Scientist: The target is a resolvase/invertase-type recombinase catalytic domain-containing protein from an unclassified Marinobacterium: MSLFGYASIHDDEGKAQLQARLADSARVAGIELDSVAFEETSEPIQLLKILDKLKSGDLLLLSKVYDFTRLSSDQFAKVAQVLLEKQISIAACDVLDSVISLRSNDKARYLTSQVLIEMIAQQSQPARV

The starting design is a 74-residue minibinder: PLEEVEEILDRALSFFEDTGVAPFLVRFFERFLERYGLDDPSDNDLDEEAYILVASTFADVAKYFARRRERRRR

What does the site look like?

Colleague: Binder helices 2 and 3 cover a hydrophobic stretch of target helix, including L111, V115 and M119, bordered by the target's acidic D97 and E118. The structures and effects I describe are computed predictions, unverified by measurement. Each step makes substitutions in the template, meaning the best design so far.

Scientist: Characterise the binding outcome of L46V+E49Y.

Colleague: Essentially unchanged binding is predicted, so the template stays. The smaller V46, in a loop, still meets target K107 and L111. On helix 3, Y49 only grazes target I100 and S104, where glutamate had no stable partner.

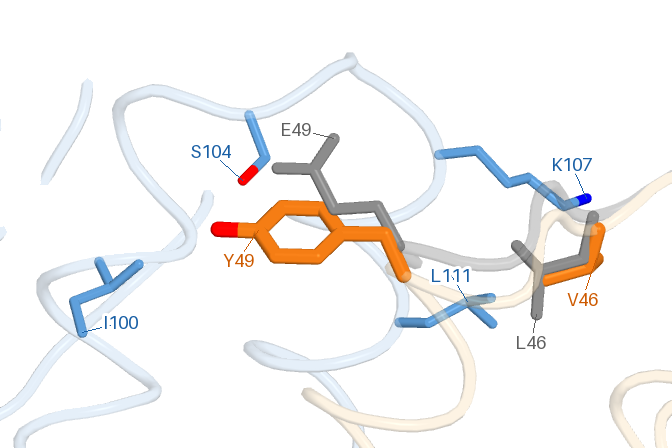
L46V+E49Y near target I100, S104, K107 and L111, with old side chains gray, new ones orange and target residues blue. Each close-up shows one of several predicted models, with close polar atoms joined by dashes; the text follows the consensus of the predictions, so the two can differ.

Scientist: Is V54S an upgrade?

Colleague: No, a large predicted downgrade. V54 on helix 3 rests against target L111, while the serine variant has no reliable placement. A small polar group probably suits this greasy surface poorly.

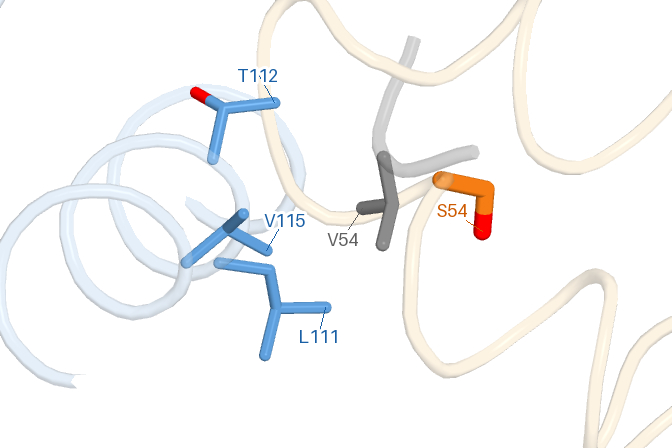
V54S overlaid on the template's pose, with target L111, T112 and V115.

Scientist: We are deciding what to keep, so should F32Y bind worse than the template?

Colleague: Yes, it is expected to bind far worse. F32 on helix 2 lies against target Q114, V115 and E118. The added hydroxyl may be crowded or buried without a partner, but the variant's position is too uncertain to tell.

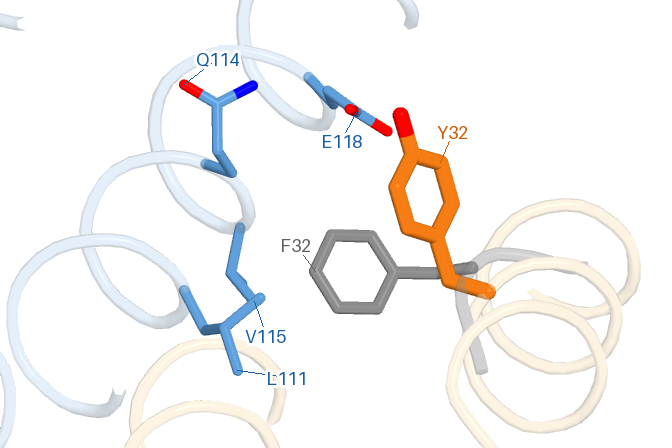
F32Y overlaid on the template's pose, with target L111, Q114, V115 and E118.

Scientist: Is D60G harmful or helpful?

Colleague: Helpful, by the prediction. D60 on helix 3 holds a negative charge near target D97. Glycine merely brushes target V95, so the gain probably comes from relieving repulsion. D60G enters the template.

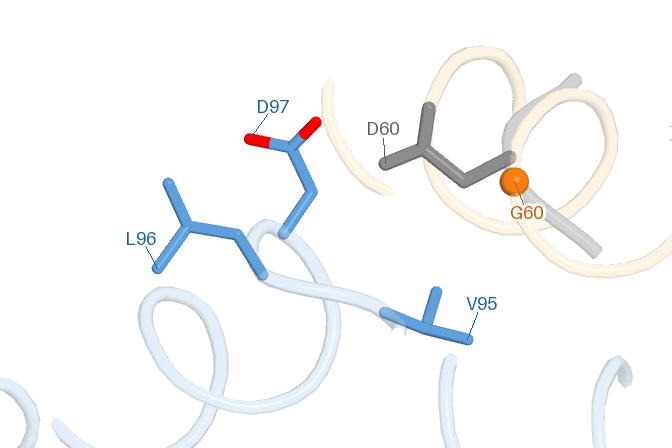
D60G beside target V95, L96 and D97.

Scientist: What happens to binding with F32M+R35E?

Colleague: Predicted binding falls sharply, with no dependable bound arrangement. Helix 2 gives up an aromatic ring, and R35's salt bridge to target E118 becomes a potential repulsion. Either change could be responsible.

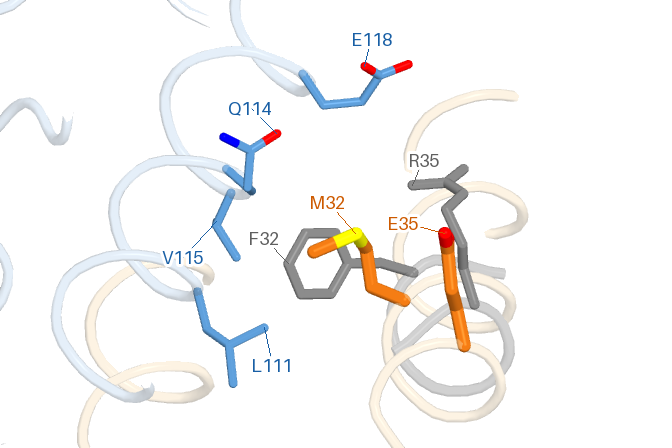
F32M+R35E with target L111, Q114, V115 and E118.

Scientist: Characterise the outcome of V54K.

Colleague: Severely impaired binding is predicted. Valine's contact with target L111 gives way to an uncertain placement. As with serine, this suggests the spot needs a nonpolar side chain.

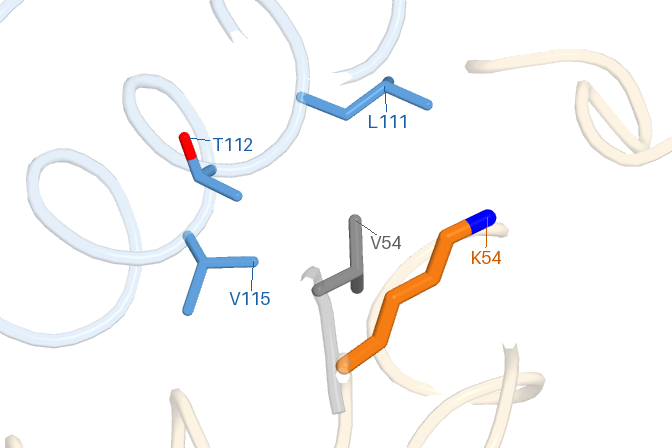
V54K overlaid on the template's pose, with target L111, T112 and V115.

Scientist: Is F24S+R27E an upgrade?

Colleague: No, more of a predicted sidegrade, and it isn't kept. On helix 2, serine drops F24's contact with target Q122, apparently a dispensable one. Position 27 has no lasting contact either way.

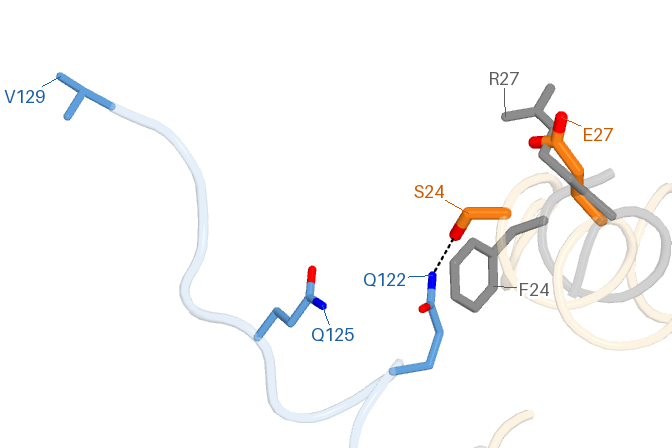
F24S+R27E with target Q122, Q125 and V129.

Scientist: Should E4A+F24S bind worse than the template?

Colleague: No, it is expected to bind better, and both substitutions are kept. Position 4 on helix 1 has no steady partner before or after, and S24 only skims target Q122, where F24 rested. The contacts don't explain the gain.

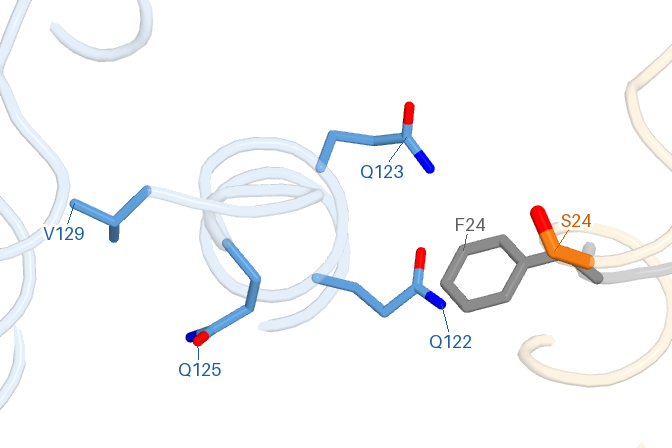
F24S with target Q122, Q123, Q125 and V129.

Scientist: Is L25E+S56A harmful or helpful?

Colleague: Neither, as modelled, so the template stands. On helix 2, E25 replaces leucine's glancing contacts with a hydrogen bond to target Q123. On helix 3, A56 still touches target D97 but loses serine's hydrogen bond to it. The effects may cancel.

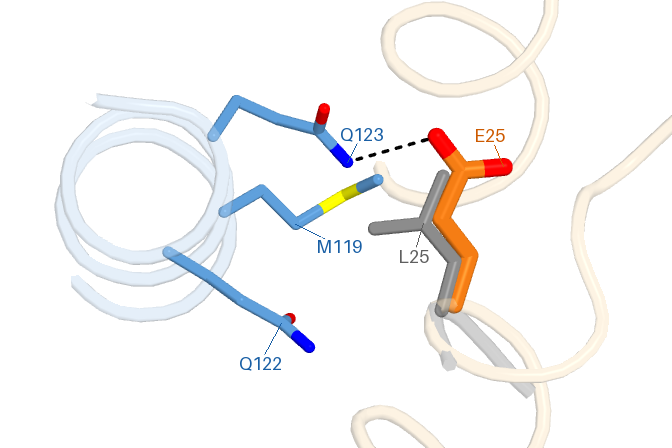
L25E with target M119, Q122 and Q123.

Scientist: What happens to binding with L46I+F58V?

Colleague: It is predicted to go down. I46 lets go of target K107 and L111, and binder D45 loses its salt bridge to K107. V58 on helix 3 still meets target V115 and M119, though perhaps less snugly than the larger ring. Neither substitution can be blamed alone.

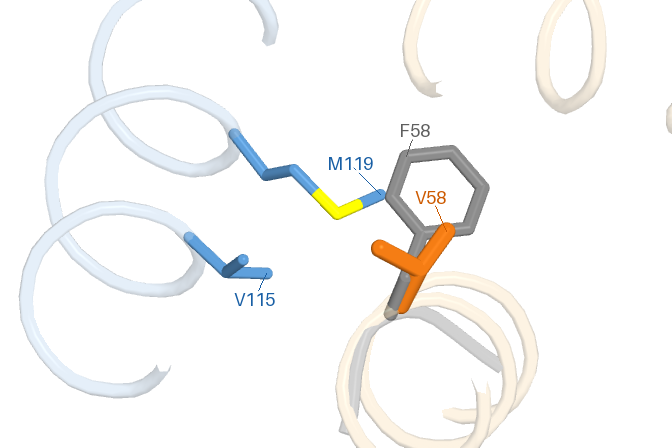
F58V with target V115 and M119.

Scientist: Characterise the binding outcome of F28L.

Colleague: Impaired binding is predicted. F28 on helix 2 spans target E118, M119 and Q122. Leucine no longer reaches E118, and binder Y36 loses its hydrogen bond to target Q114. The ring's breadth seems to matter beyond simple hydrophobicity.

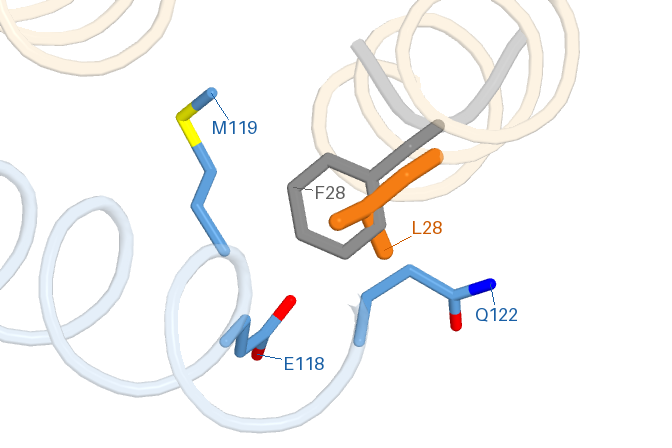
F28L with target E118, M119 and Q122.

Scientist: Is L25E+L46F an upgrade?

Colleague: Yes, a predicted upgrade, and both join the template. Where leucine made only faint contact, E25 leans on target M119 and hydrogen-bonds to Q123. F46 leaves target K107 and L111, but binder D47 now meets K107, and binder E49 bonds to target S104. Since L25E brings no net gain alongside S56A, I credit only the pair.

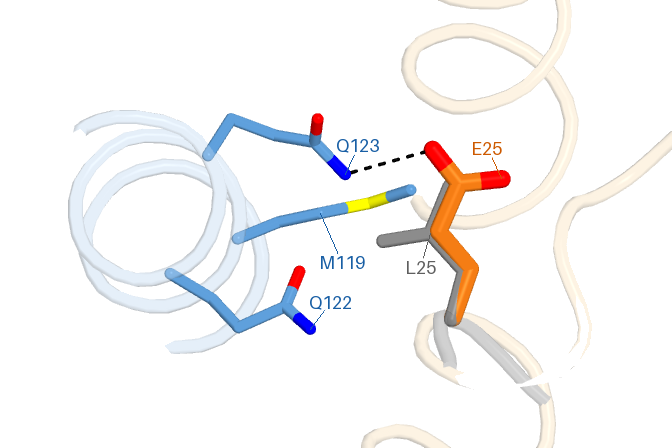
L25E beside target M119, Q122 and Q123.

Scientist: Should Y36V bind worse than the template?

Colleague: No, it is expected to bind about the same, and isn't kept. On helix 2, valine retains tyrosine's contact with target L111 but loses the hydrogen bond to E118, which apparently contributes little.

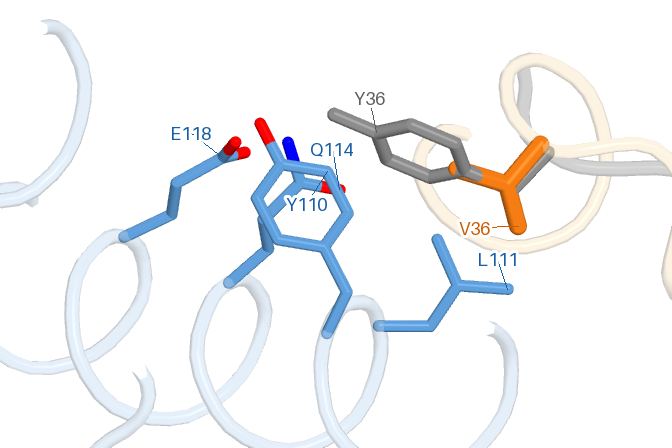
Y36V with target Y110, L111, Q114 and E118.

Scientist: Is G60L harmful or helpful?

Colleague: Neither, by the prediction, so glycine stays. Leucine sits more fully against target V95, but other contacts go, including binder T57's hydrogen bond to the backbone of target S98. Removing the acid here seems more important than adding bulk.

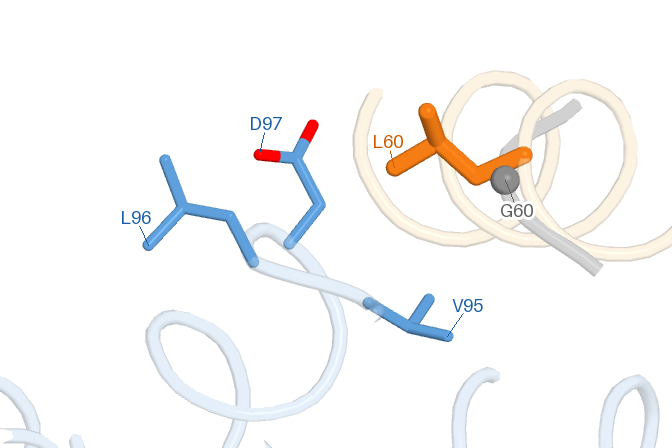
G60L with target V95, L96 and D97.

Scientist: What happens to binding with Y36L+L53R?

Colleague: Predicted binding drops. L36 keeps target L111 but loses the bond to E118, much as valine does, which casts suspicion on L53R without isolating it. On helix 3, R53 gains a salt bridge to target D97 but abandons leucine's contact with I100, while binder S56 loses its hydrogen bond to D97.

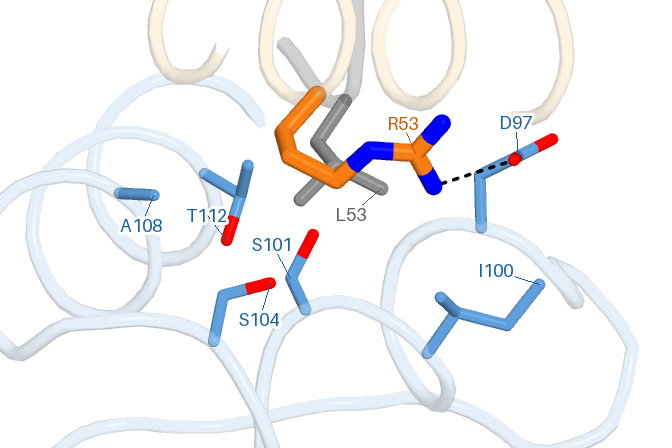
L53R with target D97, I100, S101 and A108.

Scientist: Characterise the outcome of V21I+F28N.

Colleague: Greatly impaired binding is predicted. Loop position 21 has no stable contact either way. N28 trades the ring's coverage of target V115, E118 and M119 for a hydrogen bond to Q122, and binder E25 loses its contacts. Losing the ring is the likelier cause.

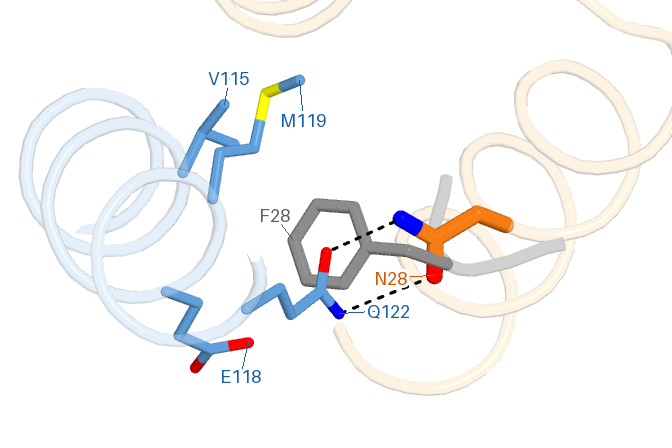
F28N with target V115, E118, M119 and Q122.

Scientist: Is V54S+F65Q an upgrade?

Colleague: No, a steep predicted downgrade. V54 nestles against target L111 and V115, whereas serine only grazes T112 and V115. Further along helix 3, Q65 keeps target Q123 but loses T69 and I120. V54S is already very damaging alone, so F65Q's share is unclear.

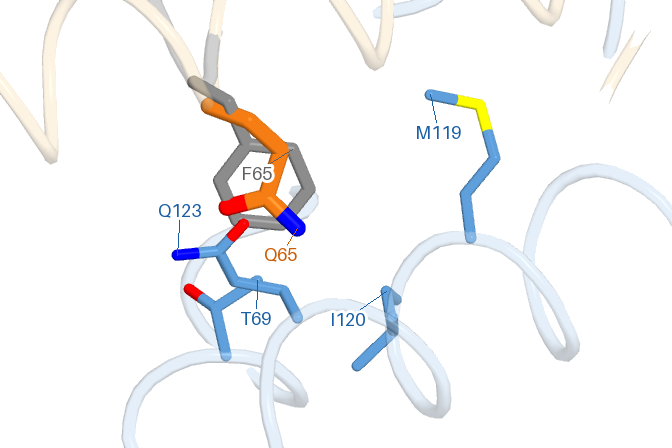
F65Q with target T69, M119, I120 and Q123.

Scientist: Should F28N+F65Q bind worse than the template?

Colleague: Yes, far worse, as modelled. N28 gives up target V115, E118 and M119 and scarcely reaches Q122. Q65 bonds to the backbone of target M119 but again loses T69 and I120. That bond probably cannot repay the lost nonpolar coverage.

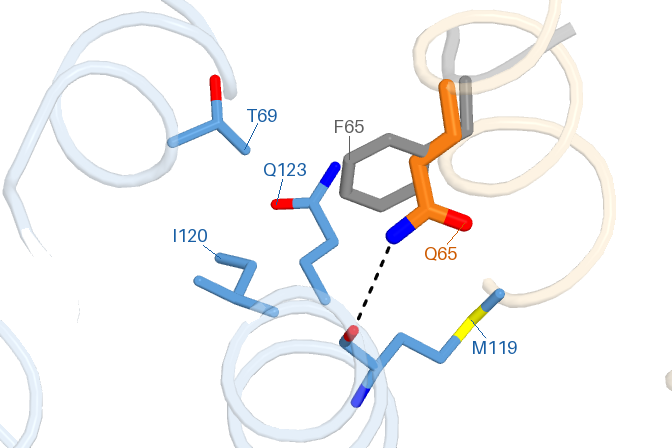
F65Q beside target T69, M119, I120 and Q123.

Scientist: Which design comes out best?

Colleague: The one carrying E4A+F24S+L25E+L46F+D60G, predicted to bind far better than the start, with a confidently modelled interface: PLEAVEEILDRALSFFEDTGVAPSEVRFFERFLERYGLDDPSDNDFDEEAYILVASTFAGVAKYFARRRERRRR

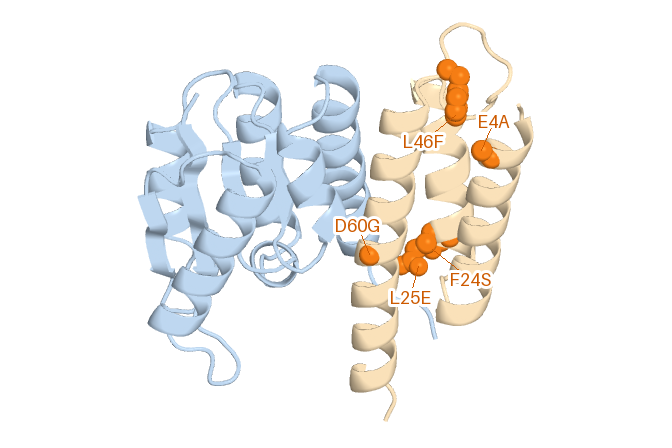
The final complex, with the target pale blue, the binder pale orange and side chains that differ from the start as orange spheres.

Scientist: What does this target want from a binder?

Colleague: The predictions favor a nonpolar core over target L111, V115 and M119, with phenylalanine at binder positions 28 and 32 and valine at 54. They also favor keeping binder L53, F58 and F65, and R35 opposite target E118, though that evidence comes only from paired substitutions.

Near target D97, they favor an uncharged residue at binder position 60, whether small or bulky. Around the core, the best design has hydrogen bonds from binder E25, E49 and S56 to target Q123, S104 and D97 respectively, while binder positions 24 and 36 tolerate smaller side chains.

They argue against an acid at 60, a polar or charged group at 54, an added hydroxyl at 32, and shrinking or replacing the ring at 28, even in exchange for a new hydrogen bond.